# Shaping a minibinder against a Megamonas sensory transduction regulator

The target is a bacterial sensory transduction regulator from Megamonas, possibly one domain of it, and the binder is a helical miniprotein of 64 residues. All structures and effects on binding described here are computed, not measured in a laboratory.

Target sequence: MNLKADSFKQYLAEKGITYFRVEEIKNEIVEDNNAQTNNNNGRVTFHTYVKVFGQKLPAVVVIDDSIYTVVRVQVIPDVSFIKNKDEFVRCVNEMNITYKAIKYYLGMDDALYLDMYIPGSKNELDGDLVIELLSAINSHLEQEYPNWMKLLWS

Starting design: MEDYENLSDEELDELFKEVYEAMSEVIGPEKAEEFIDFYKKMLANGSSVSSFLEHADYVLSLQQ

A model of the two together, with the target as the first chain:
Amino acid sequence: MNLKADSFKQYLAEKGITYFRVEEIKNEIVEDNNAQTNNNNGRVTFHTYVKVFGQKLPAVVVIDDSIYTVVRVQVIPDVSFIKNKDEFVRCVNEMNITYKAIKYYLGMDDALYLDMYIPGSKNELDGDLVIELLSAINSHLEQEYPNWMKLLWS
Amino acid sequence: MEDYENLSDEELDELFKEVYEAMSEVIGPEKAEEFIDFYKKMLANGSSVSSFLEHADYVLSLQQ
């Protein structure tokens, strides 16, 4: 487990926060060609959800030994059925223009994700900031989730 | 105890069929099927059945 993840685990324990499920990604290094060790450098994922209009949207805090920590929410699990994907992608772009601190994108799995990146120390993570960002994402989605649903189903 | 949250698997399946039929008439069978599949994923995440019904009502209201 990397030092940032240890820091966040300690923060959660000190605050009595119990709603994260922790998952460690083991380094399955086979020798020398494992640039994928970059992707598995003791990465730890802290899983929870954000509740928006009665829906529990999967959320994850992704912590590795880089200077970045990611807070990610899966806003829509599948948009593969949408007839006009070009229009949907334009709406994603407009959302990213409007909200500069967040990043919406379509994943390879055809889900709509929302990311926020926390740059910082490789050794510590500001747990208060992580919780505040989850709250900010929740507030943002309370405003925008109906618009996403309108795009998806109208 | 909430009325919808203690449905048997069989009762829940009937509810999905009823919502599918109602939505199919308004948004078409293809989108209705996708809506049901979408919400089944939300239930797997722990979303409530009552929220499913509220979302169905919202989607139907968009077709005014």

The starting design meets the target with helices 3 and 4 and their adjoining loops. Binder Glu34, Phe35, Phe38 and Val59 gather around target Trp153, while binder Met42, Ser47, Ser51 and His55 surround target Gln55. Binder Tyr58 and Leu62 lie along the target helix bearing Pro146, Met149 and Lys150. Each trial mutates the working design, meaning the best one so far.

## Trial 1: E34R + K41A

Once E34R + K41A is made, the predicted interaction is about as strong as before, so the working design stays. Arg34 keeps the glutamate's packing against target Phe81 and Trp153 and adds a salt bridge to target Asp78. Ala41 gives up the lysine's glancing contact with that same aspartate.

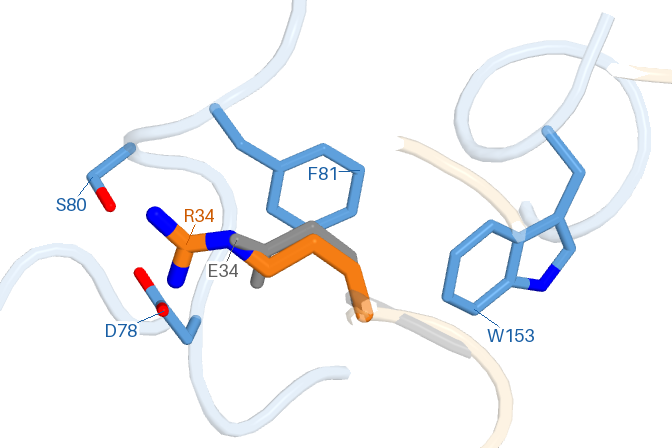
E34R beside target Asp78, Phe81 and Trp153, with the old side chain gray, the new one orange and target residues blue. The close-ups each come from a single predicted structure, whose polar contacts are dashed; only those that persist from model to model count as bonds in the text.

## Trial 2: H55L

Binding is modelled for H55L, which helps greatly and is carried forward. On helix 4, His55 hydrogen-bonds to the backbone of target Phe53 and rests against target Gln55 and Tyr145. Leucine instead packs against target Phe53 and Met149. These nonpolar neighbours probably suit it better than a polar ring that is costly to bury.

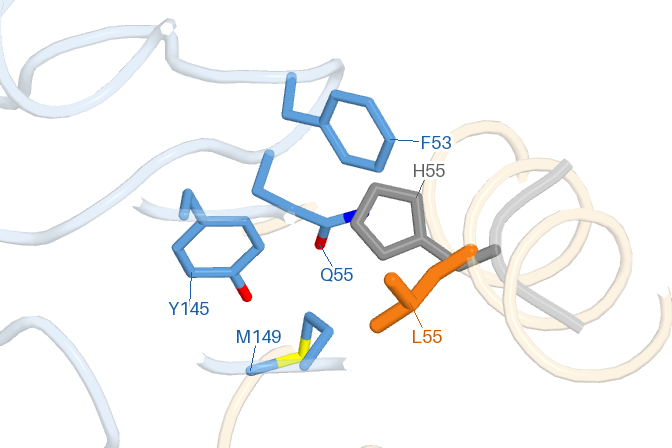
H55L with target Phe53, Gln55, Tyr145 and Met149.

## Trial 3: Y39R + N45Q + V59L

The Y39R + N45Q + V59L variant is predicted to bind less tightly than the working design and is dropped. Arg39 loses the tyrosine's hydrogen bond and packing with target Gln55, and binder Tyr58 loses contacts with target Pro146 and Met149. These losses may outweigh Gln45's new bond to the target Lys56 backbone and Leu59's added reach to target Met149.

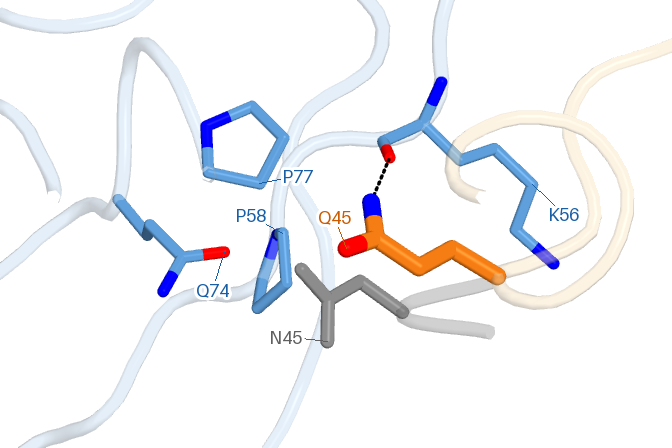
N45Q with target Lys56, Pro58, Gln74 and Pro77.

## Trial 4: Y58D

Computed affinity after Y58D stands below that of the working design, so tyrosine stays. From helix 4, Tyr58 covers target Phe53, Pro146 and Met149 and hydrogen-bonds to the proline's backbone. Aspartate makes no lasting contact, presumably being too short and too polar for this greasy surface.

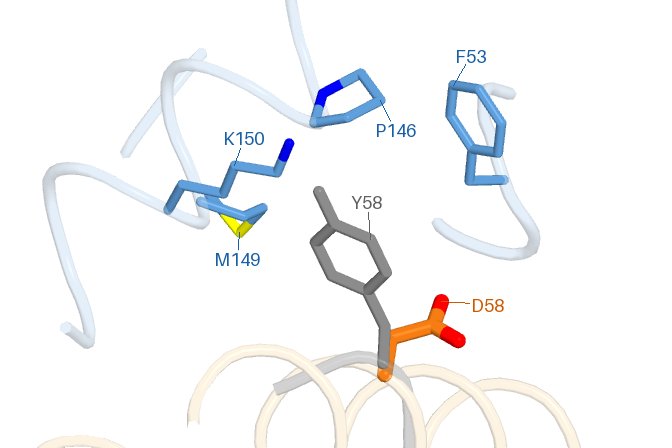
Y58D with target Phe53, Pro146, Met149 and Lys150.

## Trial 5: Y39Q + V59Y + Q63Y

If Y39Q + V59Y + Q63Y is made, binding is expected to be far poorer, and the set is discarded. Beforehand, Tyr39 bonds to target Gln55, while Val59 and Gln63 both engage target Trp153. The variant cannot be placed reliably, so its contacts are unknown. Crowding around the tryptophan is plausible, but no single mutation can be blamed.

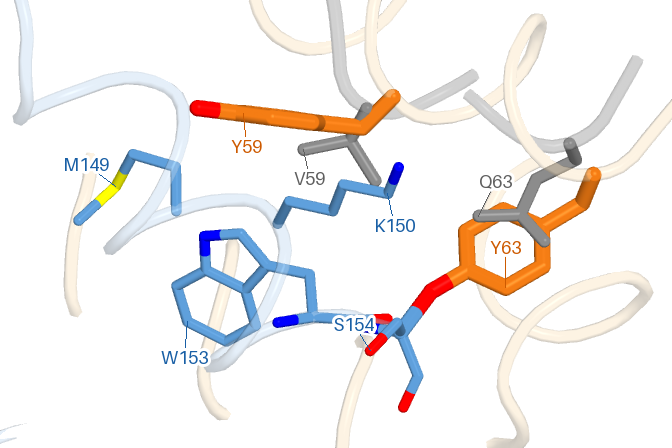
V59Y + Q63Y with target Met149, Lys150, Trp153 and Ser154.

## Trial 6: F52D

Swapped into the working design, F52D severely impairs predicted binding and is not kept. Phe52, on helix 4, only grazes target Gln55, yet the variant has no dependable binding position. Direct contacts do not explain this; the ring may support the binder's own core, where a charge would be disruptive.

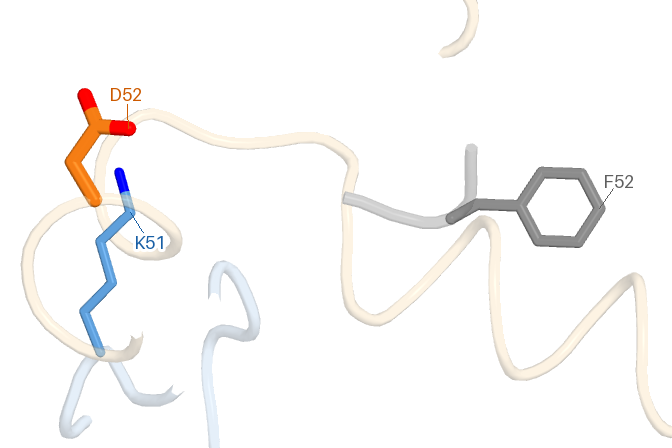
F52D laid onto the earlier design's pose, with target Lys51.

## Trial 7: K41H + S47W

Once K41H + S47W is made, the modelled interaction is badly undermined, and the pair is dropped. Lys41 had packed against target Pro77 and paired with target Asp78, while the loop residue Ser47 bonded to the target Lys56 backbone. No trustworthy arrangement emerges for the variant. Lost charge, a bulky indole in the loop, or both could be responsible.

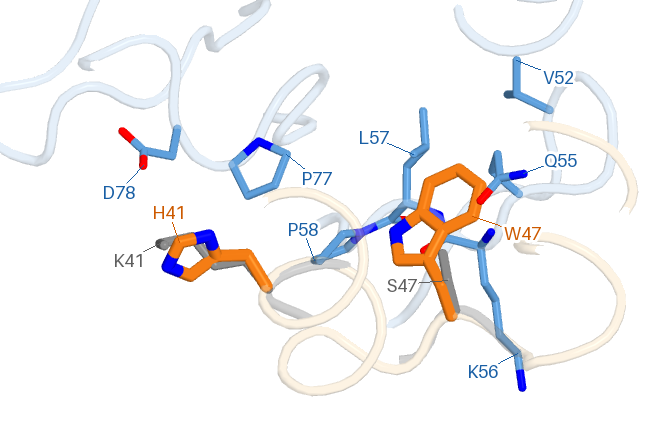
K41H + S47W laid onto the earlier design's pose, with target Gln55, Lys56, Pro77 and Asp78.

## Trial 8: E30Q + S51A

Binding is computed for E30Q + S51A, which helps, and both mutations join the working design. On helix 3, Gln30 turns a salt bridge with target Lys83 into a hydrogen bond. On helix 4, Ala51 sheds the serine's contacts with target Gly54, though its backbone still bonds to target Gln55. The contacts do not explain the gain; alanine's preference for helices might contribute.

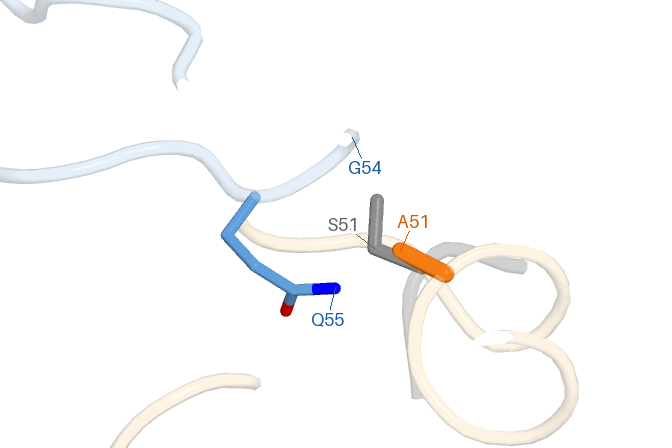
S51A with target Gly54 and Gln55.

## Trial 9: K31E

The K31E variant is predicted to bind less tightly than the working design, so lysine remains. Lys31, on helix 3, hydrogen-bonds to the backbone of Ser154, the target's last residue. Glutamate forms a salt bridge with target Lys83 instead, which apparently does not repay letting go of the chain end beside target Trp153.

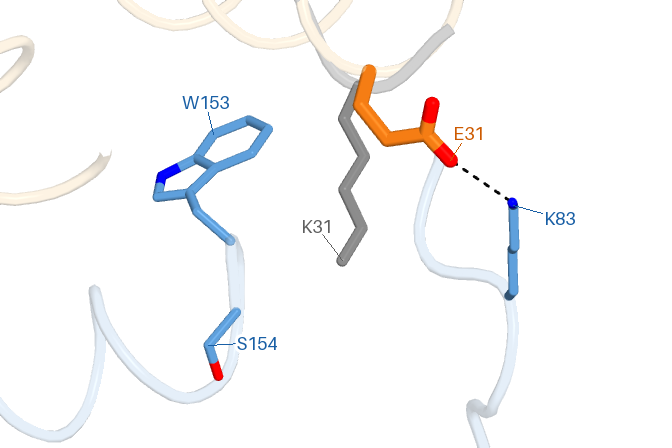
K31E with target Lys83, Trp153 and Ser154.

## Trial 10: F35H

Predicted affinity after F35H stands far below that of the working design, which is retained. Phe35, on helix 3, lies against target Trp153, and with histidine there the binder's placement becomes uncertain. A smaller, more polar ring is probably a poor partner for the indole.

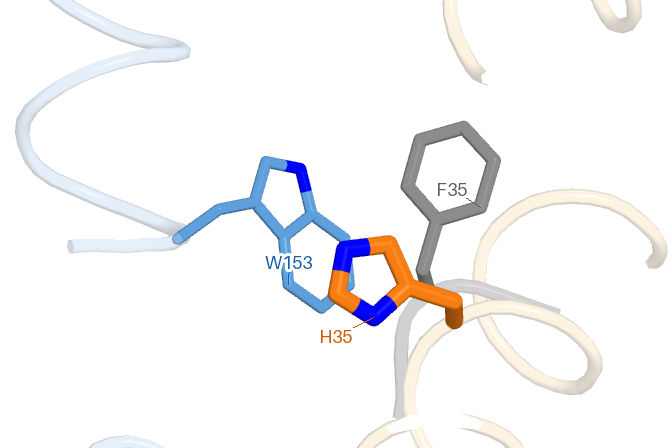
F35H with target Trp153.

## Trial 11: F38M + M42Y

If F38M + M42Y is made, binding is expected to be much poorer, so neither is kept. Met38 still touches target Pro77 and Trp153 but loses the phenylalanine's reach to target Ile76 and Met149. Tyr42 adds packing against target Leu57 and a hydrogen bond to target Tyr145. Thinner packing at 38 or a bulky ring at 42 could each be costly.

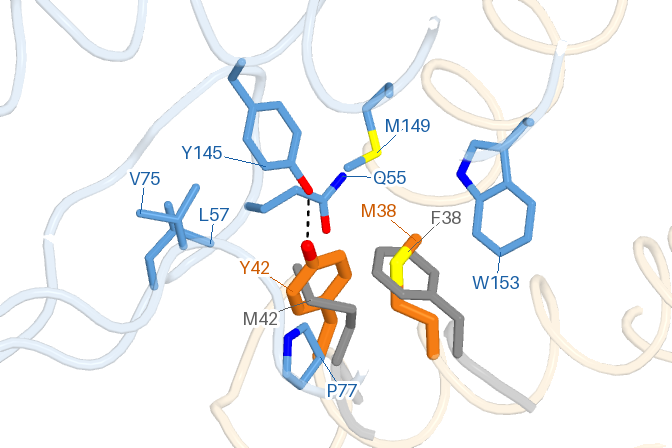
F38M + M42Y with target Leu57, Pro77, Tyr145, Met149 and Trp153.

## Trial 12: K41D

Swapped into the working design, K41D sharply impairs modelled binding and is set aside. Asp41 still meets target Pro77 from helix 3, but the lysine's packing and salt bridge with target Asp78 are gone. Putting a negative charge near that aspartate likely adds repulsion to the loss.

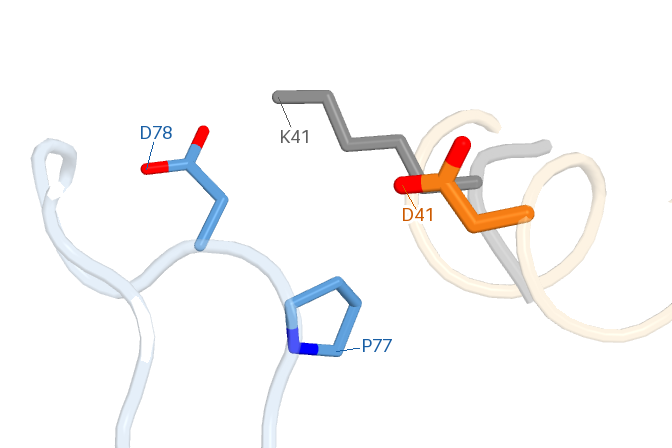
K41D with target Pro77 and Asp78.

## Trial 13: F38D

Once F38D is made, the predicted interaction is greatly weakened, and phenylalanine stays. Phe38 spans target Ile76, Pro77, Met149 and Trp153, whereas the aspartate variant finds no convincing fit. The likely reason is that a carboxylate neither fills this hydrophobic hollow nor tolerates burial there.

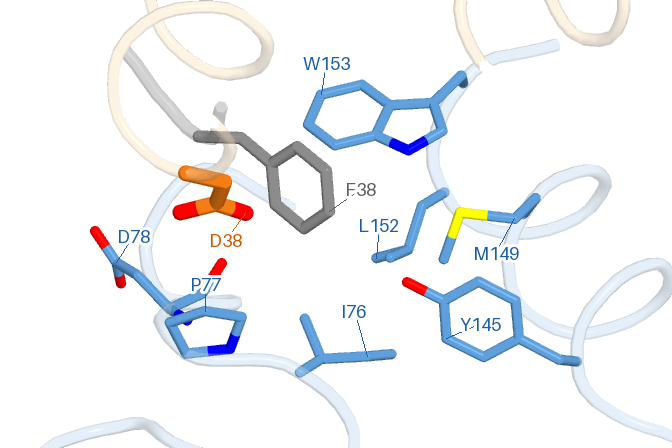
F38D with target Ile76, Pro77, Met149 and Trp153.

## Trial 14: E34H + M42R + L62H

Binding is modelled for E34H + M42R + L62H, which helps, and all three are carried forward. His34 keeps the packing against target Phe81 and Trp153, and His62 that against target Lys150. Where Met42 simply leaned on target Gln55 and Pro77, Arg42 lies along target Leu57 and hydrogen-bonds to target Gln55, Tyr145 and the Val75 backbone.

That network is an attractive explanation, though the arginine is not tested alone. The gain comes despite binder Lys41 losing its salt bridge to target Asp78, suggesting that this pairing is dispensable.

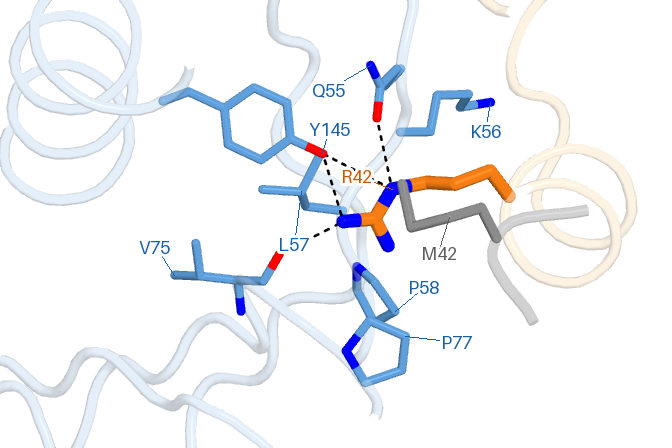
M42R with target Gln55, Leu57, Val75 and Tyr145.

## Trial 15: N45Q + S47T

The N45Q + S47T variant is predicted to bind far less tightly than the working design and is dropped. Gln45 keeps target Tyr49 and adds target Pro58, and Thr47 preserves the serine's contacts. The losses lie elsewhere: binder Ser48 gives up its backbone bond to target Gly54, and binder Lys31 and Gln63 release target Trp153. A branched threonine may distort the loop and shift the binder.

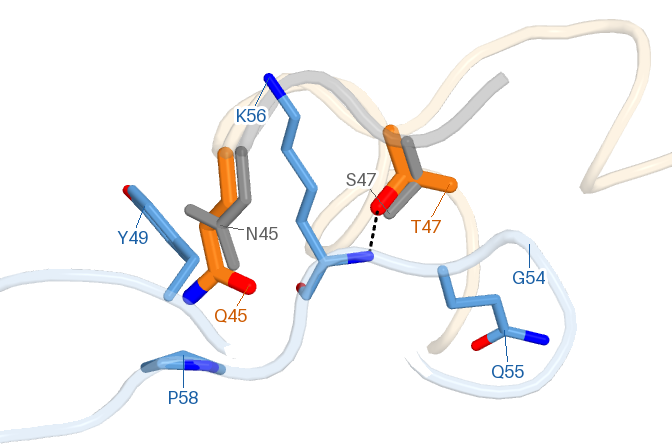
N45Q + S47T with target Tyr49, Gly54, Gln55, Lys56 and Pro58.

## Trial 16: H34M + R42Y + Q63F

Computed affinity after H34M + R42Y + Q63F stands far below that of the working design, which is unchanged. Met34 adds contact with target Asp78, and Phe63 trades a bond to the target Trp153 backbone for broad packing on that helix. Tyr42 touches target Gln55 and Leu57 but makes none of the arginine's hydrogen bonds. This fits a role for that network without isolating it.

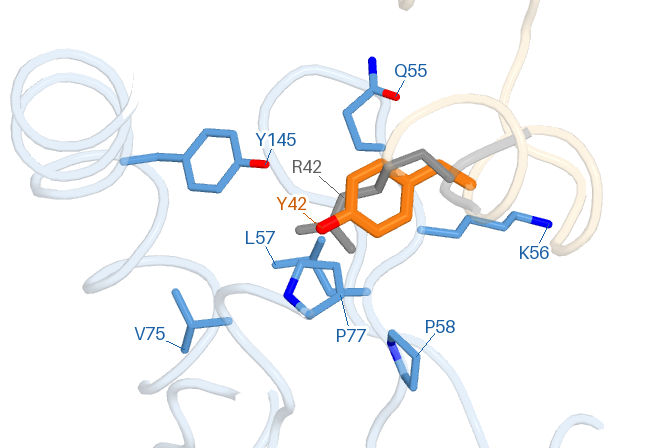
R42Y with target Gln55, Leu57, Val75 and Tyr145.

## Trial 17: F16Y + N45Q + Q63N

If F16Y + N45Q + Q63N is made, binding is expected to be comparable, so the working design stays. Position 16, on helix 2, has no stable target contact either way. Gln45 meets target Tyr49 as asparagine did, while Asn63 loses the bond to the target Trp153 backbone. Gln45 thus looks tolerable, which casts suspicion on Thr47 in trial 15.

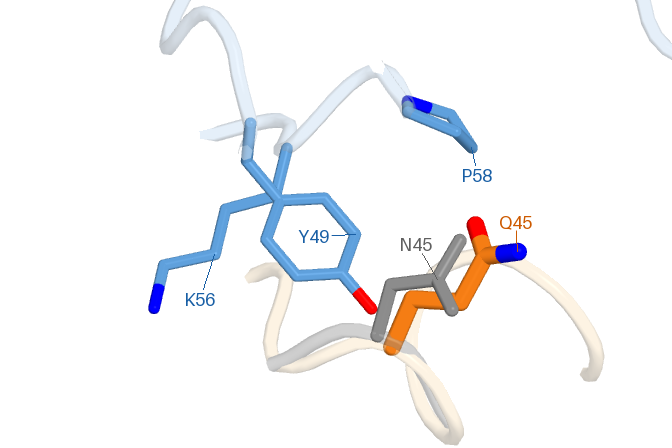
N45Q with target Tyr49, Lys56 and Pro58.

## The resulting design

The best design is that of trial 14, carrying E30Q + E34H + M42R + S51A + H55L + L62H. It is predicted to bind far better than the start, and its interface is modelled with confidence.

Final sequence: MEDYENLSDEELDELFKEVYEAMSEVIGPQKAEHFIDFYKKRLANGSSVSAFLELADYVLSHQQ

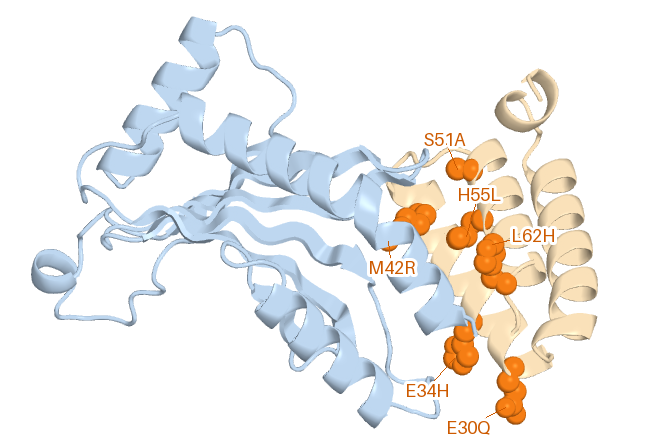
The whole final complex, with the target pale blue, the binder pale orange and side chains that differ from the start as orange spheres.

## What this target wants from a binder

The predictions favor a hydrophobic centre: binder Phe35, Phe38 and Val59 around target Trp153, with binder Leu55 against target Met149 and binder Tyr58 over target Pro146. Leucine at 55 is the one gain traceable to a single mutation.

Around that centre they favor hydrogen-bond donors: binder Arg42 reaching target Gln55, Tyr145 and Val75, binder Lys31 at target Ser154, and a small Ser47 against the target Lys56 backbone. Support for Arg42 and Ser47 comes only from combined mutations, as it does for binder Gln30, His34, Ala51 and His62.

On the binder, the predictions argue against acids at 31, 38, 41, 52 and 58 and histidine at 35, and more tentatively against tyrosine at 42 or larger residues at 47. They also favor keeping Phe52, which seems to matter even though it scarcely meets the target.